Client: Which surface of the target does this minibinder cover?

Consultant: It covers a largely nonpolar patch between helices and strands of the heme-degrading monooxygenase HmoA from Pseudonocardiaceae, along with an adjoining loop. The binder's third helix makes most of the contact, flanked by the other two. All structures and outcomes here are computed predictions rather than measurements, so real binding may differ.

Client: The target sequence is: MDQNAGQDDGVTFINIFEIAREDVETFKVGWQQLAAIMAAAAGFRGAQLHEAVNDEARFQLVNIARWDSEQAWRDASTNPAMREAATRFGSDPSAPRPAQFPGLYRPTVAFTPES

The starting binder is: EEELSEEEREERERERRTERLMDELERQLRELKREVYREATGSRAETRRRLQDALQKRIRDFFKKHNLSPDLYTFFLQFTFVPLLQ

Co-folded model of the target and the binder:
Amino acid sequence: MDQNAGQDDGVTFINIFEIAREDVETFKVGWQQLAAIMAAAAGFRGAQLHEAVNDEARFQLVNIARWDSEQAWRDASTNPAMREAATRFGSDPSAPRPAQFPGLYRPTVAFTPES
Amino acid sequence: EEELSEEEREERERERRTERLMDELERQLRELKREVYREATGSRAETRRRLQDALQKRIRDFFKKHNLSPDLYTFFLQFTFVPLLQ
Repeated sequence: MDQNAGQDDGVTFINIFEIAREDVETFKVGWQQLAAIMAAAAGFRGAQLHEAVNDEARFQLVNIARWDSEQAWRDASTNPAMREAATRFGSDPSAPRPAQFPGLYRPTVAFTPES
Repeated sequence: EEELSEEEREERERERRTERLMDELERQLRELKREVYREATGSRAETRRRLQDALQKRIRDFFKKHNLSPDLYTFFLQFTFVPLLQ
């Protein structure tokens, strides 16, 4: 029986970072702090930051996160308590501010290898 | 009335300053969005790309000018102001 592969109720948040390779490790530290705040949001399912395997990629970091729904993501993005928690970050002002290309996606077409 | 240490008072003052700056930035971004759409002469796709670039640049410049935390910058781009592009 063939199932509709790749369909579920959740959404995928993807953010793509244009960042210099030498700044990647510093960025990861700040990202973990942000992730800790997001862990308390209703409907958050988790996030994984991905690092390029070498320095040839234009986009050295990609974050992939899962949420219960678009509304859950919007509620978190407009939640005053989360914004307030974020304002307490005391990270190094000289740390990188990479260009970012975020978006919200739904799974659609998938291909799974046999067995 | 709760008594706060000198350190706690300074922290609360920084938080209030940061919140006022975020409110000001939000006002600037909404105005910038209106300006971009008012002056739009290209396709919808071109206007959206111009809007995204303009907003991100304004946010980056504002954070640098006011010495605001890079982690708050990432939060702001991802969670507070990215919906303005939609």

What does D71A do in the binder?

Consultant: It ranks about level with the start, which remains the template, meaning the best design so far. In helix 3, D71 rests against target G30 and F89, while alanine only grazes these and their neighbours. Removing the charge alone seems to gain little.

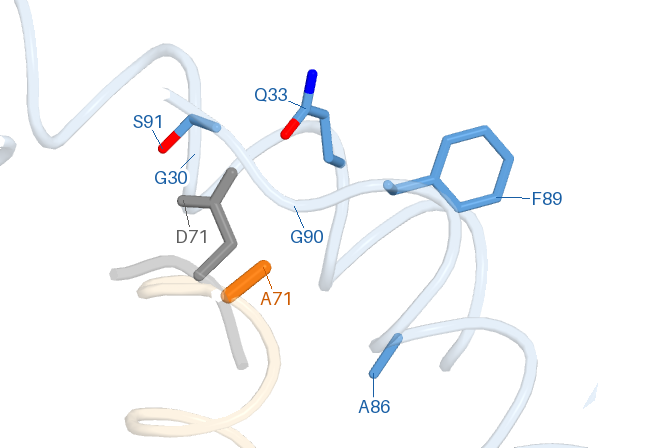
D71A beside target G30, A86 and F89, with the old side chain gray, the new one orange and target residues blue. Each close-up shows one of several predicted models, with close polar atoms joined by dashes; the text counts only contacts that most of the models share.

Client: And Q86Y?

Consultant: The ranking hardly moves. The binder's terminal residue trades a hydrogen bond to target R74 for glancing contact with target P102, G103 and L104.

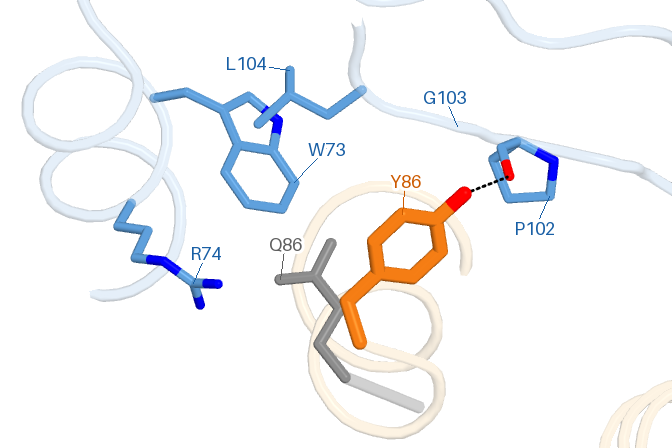
Q86Y with target R74, P102, G103 and L104.

Client: What about F63E+P70Q?

Consultant: That variant ranks worse. In the template, P70 in helix 3 sits against target loop residues D92, P93, A95 and R97, while F63 in helix 2 just brushes that arginine. The variant cannot be placed reliably, and either substitution could be responsible.

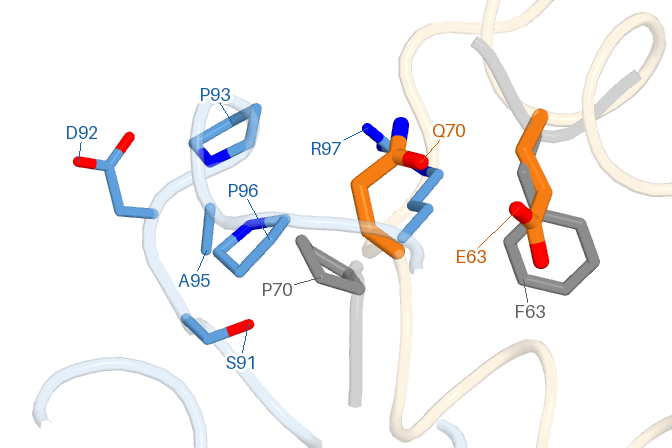
F63E+P70Q laid onto the template's pose, near target D92, P93, A95 and R97.

Client: How does L72H fare?

Consultant: It is less likely to bind, by the model. L72 in helix 3 lies against target A86 and T87, and with histidine no dependable pose emerges. A polar ring probably suits this small patch less well than leucine.

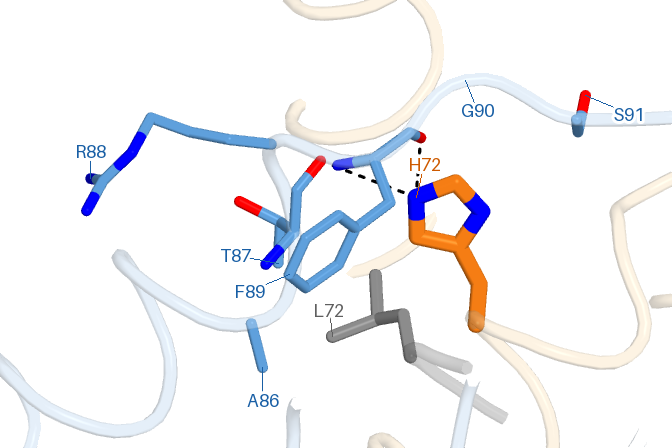
L72H near target A86 and T87.

Client: What happens with D71V?

Consultant: It ranks better and becomes the template. Where aspartate meets target G30 and F89, valine nestles among target Q33, L34, A86 and F89. Since alanine makes no difference, filling this mostly nonpolar space probably matters more than losing the charge. Binder Y73 also gains a hydrogen bond to the target R97 backbone, though binder P70 leaves target D92.

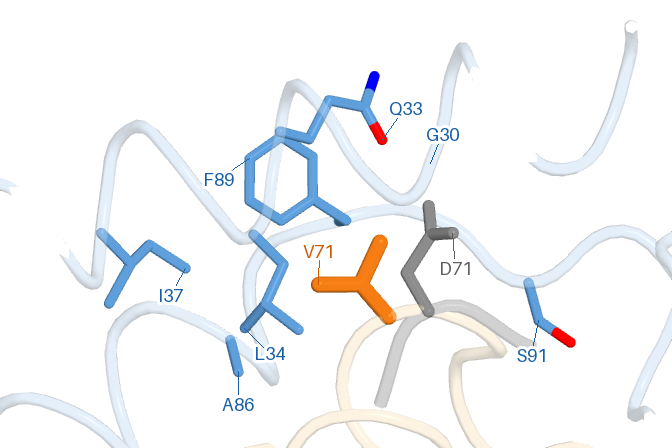
D71V among target Q33, L34, A86 and F89.

Client: And E15H+F79E?

Consultant: This pair scores far below the template, with no trustworthy pose. E15 in helix 1 normally forms a salt bridge with target R88, despite the like charge of target E84 nearby. F79 in helix 3 fits against target M38, W67, W73, A76 and S77. Burying a carboxylate there is a plausible cause, but neither substitution is tested alone.

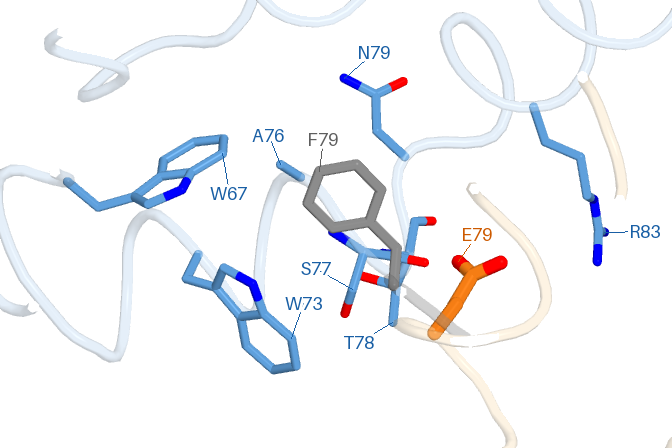
F79E laid onto the template's pose, near target W67, W73, A76 and S77.

Client: What does V71M give?

Consultant: It is predicted to bind more weakly. Of valine's partners, methionine keeps only target F89, and binder Y73 loses its hydrogen bond to target R97 and its packing against target P98. The site appears to prefer a compact, branched shape to a long, flexible one.

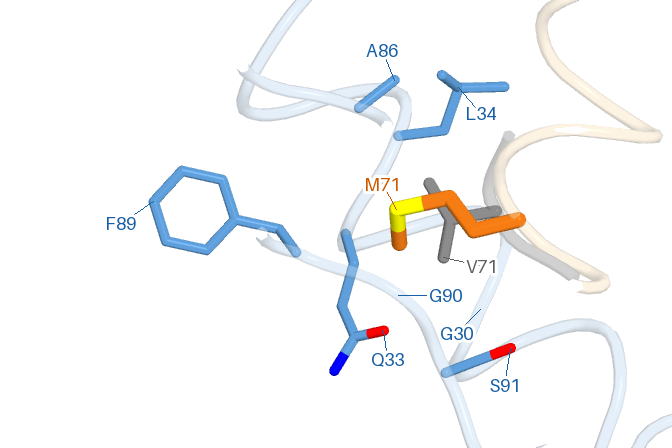
V71M with target Q33, L34, A86 and F89.

Client: How about F63Y?

Consultant: It ranks worse. Either ring only skims target R97, so the local contacts do not explain it. Elsewhere, binder M22, Y73 and Q86 lose contacts with target R83, P98 and R74, respectively.

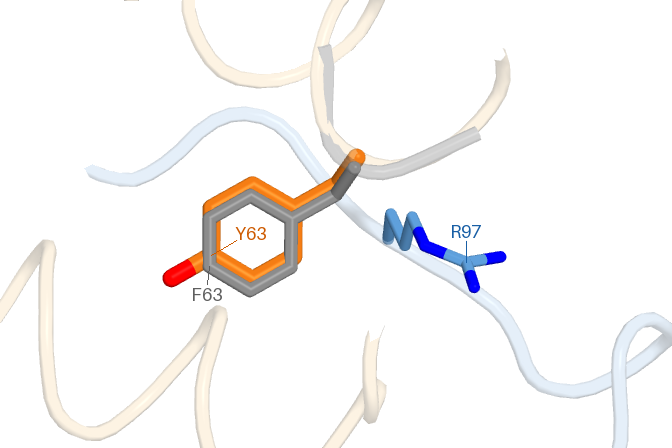
F63Y beside target R97.

Client: And T74Y?

Consultant: It scores about the same, so threonine stays. T74 in helix 3 touches target L34, whereas tyrosine reaches target F27 and G30 and hydrogen-bonds to the target P96 backbone. Binder S69 gains a bond to the target A86 backbone, but binder Y73 stops packing against target P98. The changes may cancel.

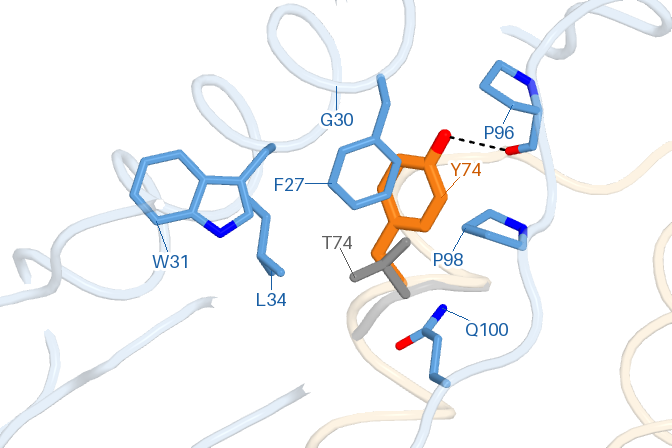
T74Y near target F27, G30, L34 and P96.

Client: What comes of L77T?

Consultant: It scores above the template and is carried forward. Both side chains lie against target Q100 from helix 3, and a small polar residue may suit that glutamine better. Binder Q52 and T74 now reach target F101 and F17, respectively, and binder R60 bonds to the target R97 backbone. Some contacts go, including binder F79 with target W67.

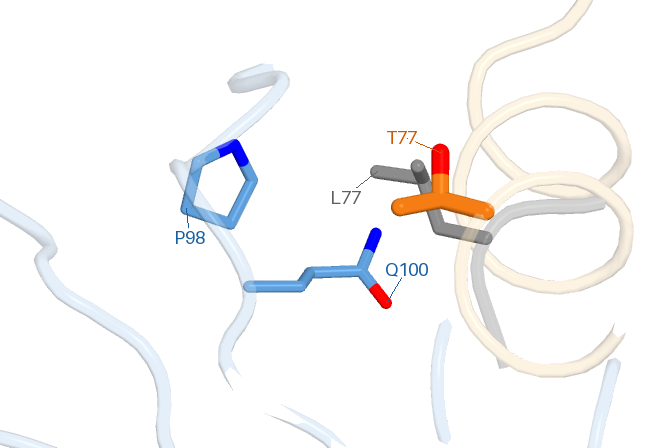
L77T beside target P98 and Q100.

Client: And T77I?

Consultant: That ranks worse. Isoleucine keeps target Q100 and adds target P102, but binder E15 loses its salt bridge to target R88, and binder V71 parts from target A86. With leucine also below threonine, a larger nonpolar residue here may shift how the binder sits.

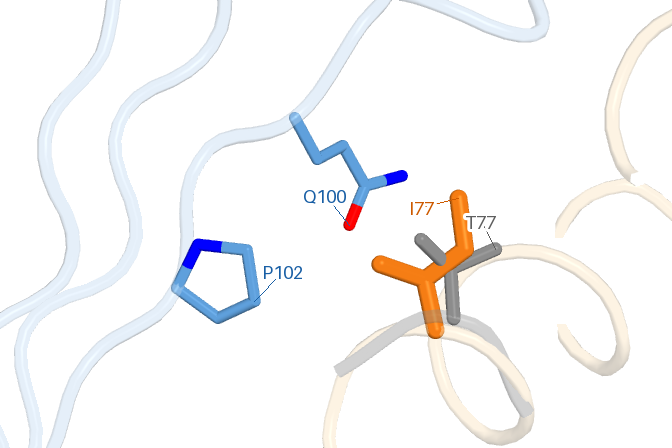
T77I beside target Q100 and P102.

Client: What about T74L?

Consultant: Predicted binding is weaker. Leucine exchanges threonine's contacts with target F17 and L34 for target F27, and the salt bridge from binder E19 to target R83 disappears. Size alone is an unlikely reason, because tyrosine is tolerated on the earlier template. The missing hydroxyl might matter.

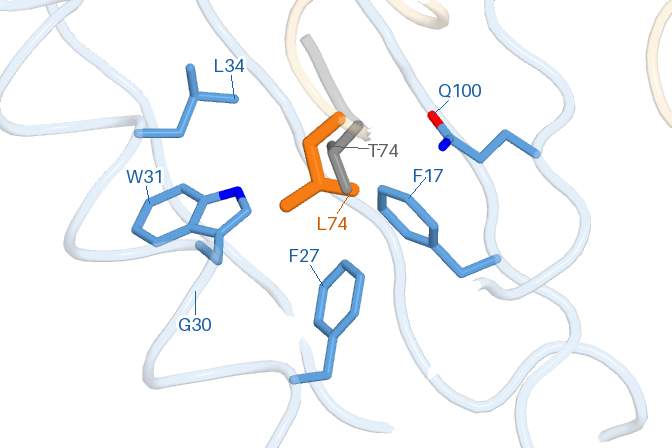
T74L with target F17, F27 and L34.

Client: How does Q56N+F81M compare?

Consultant: It ranks far better, and both substitutions enter the template. Like glutamine, N56 in helix 2 touches target A99 and hydrogen-bonds to the target Q100 backbone. M81 in helix 3 meets target P102, as phenylalanine does. A few contacts elsewhere vanish, including the salt bridge from binder D23 to target R83. The contacts do not explain the gain, and neither substitution can take the credit alone.

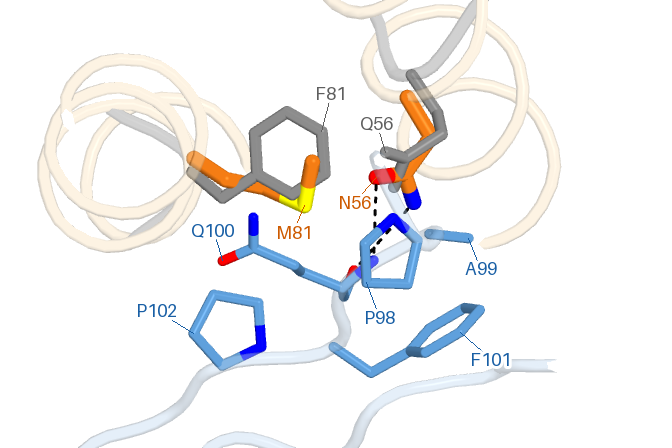
Q56N+F81M along target A99, Q100 and P102.

Client: And P70Y+F75W?

Consultant: It comes out roughly even, leaving the template unchanged. P70 touches target A95, and tyrosine adds target G30, G90 and R97, with a backbone hydrogen bond to that G90. At binder position 75 in helix 3, tryptophan keeps target L34, M82, R83 and A86 and swaps target M38 for S77. Extra contact need not improve a design.

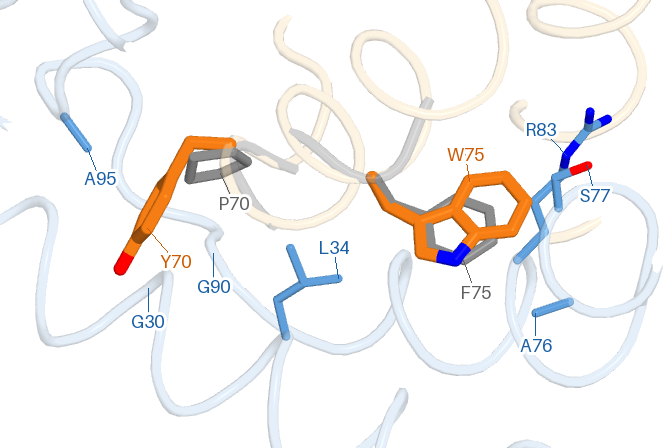
P70Y+F75W near target G30, L34, S77, R83, G90 and A95.

Client: What does F75V do?

Consultant: It is about as likely to bind, by the model, and phenylalanine stays. Valine retains target L34 and A86 but gives up target M38, M82 and R83. Binder L72 and F76 now meet that arginine, which may compensate.

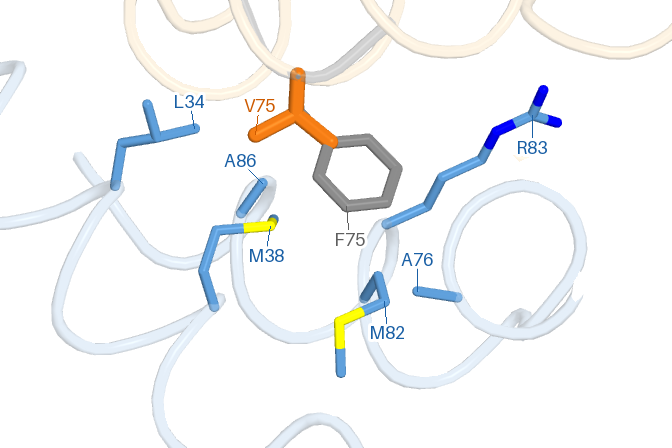
F75V among target L34, M38, M82, R83 and A86.

Client: And K64E?

Consultant: The ranking is essentially unchanged, so lysine stays. Either residue at this helix 2 position scarcely reaches target R97, probably too little for the charge reversal to matter.

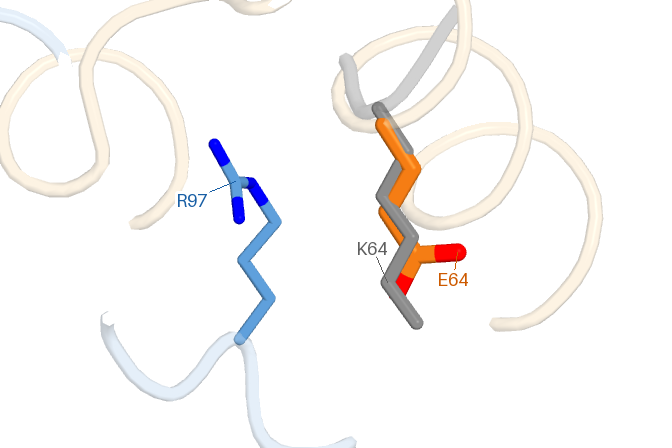
K64E near target R97.

Client: What about Y73D+V82W?

Consultant: It ranks far worse and yields no reliable pose. In the template's helix 3, Y73 lies along target R97 and P98 and hydrogen-bonds to their backbones, while V82 meets target W73 and P102. Aspartate may be too short to replace tyrosine, or tryptophan may crowd its site. The pair cannot separate these effects.

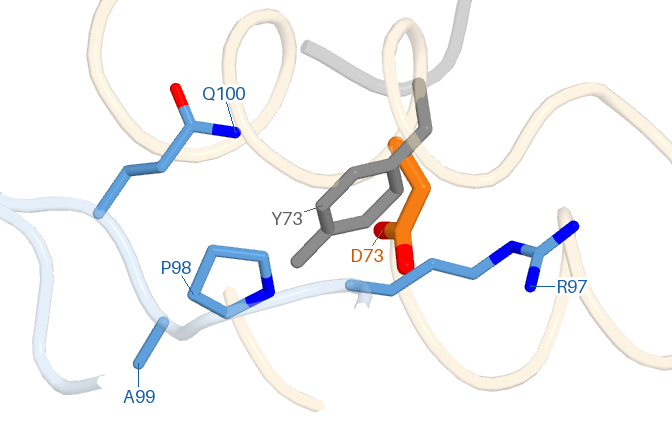
Y73D laid onto the template's pose, near target R97 and P98.

Client: Which design ranks highest overall?

Consultant: The one carrying Q56N+D71V+L77T+F81M, which ranks far above the start and has a confidently predicted interface. Its sequence is: EEELSEEEREERERERRTERLMDELERQLRELKREVYREATGSRAETRRRLQDALNKRIRDFFKKHNLSPVLYTFFTQFTMVPLLQ

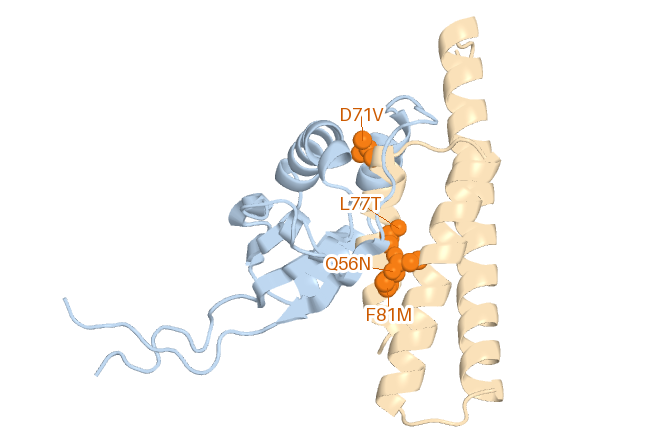
The whole final complex, with the target pale blue, the binder pale orange and side chains that differ from the start as orange spheres.

Client: So what does this target want from a binder?

Consultant: The predictions favor a third helix whose nonpolar side chains fit the target's helices: compact valine at 71 against target L34, A86 and F89, leucine at 72, and phenylalanine at 79 against target M38 and W73. Binder position 75 accepts nonpolar residues of quite different sizes.

Along the target's loop and strand, the favored design hydrogen-bonds to the backbone through binder Y73 and N56, with N56 supported only together with M81. Binder M81 and V82 cover target P102, and threonine suits binder positions 74 and 77. On helix 1, glutamates 11, 15 and 26 form salt bridges with target R88 or R83.

The predictions argue against methionine at binder position 71, histidine at 72, leucine at 74, leucine or isoleucine at 77, and tyrosine at 63. Acidic residues at 73 or 79 also look risky, though that evidence comes only from paired substitutions.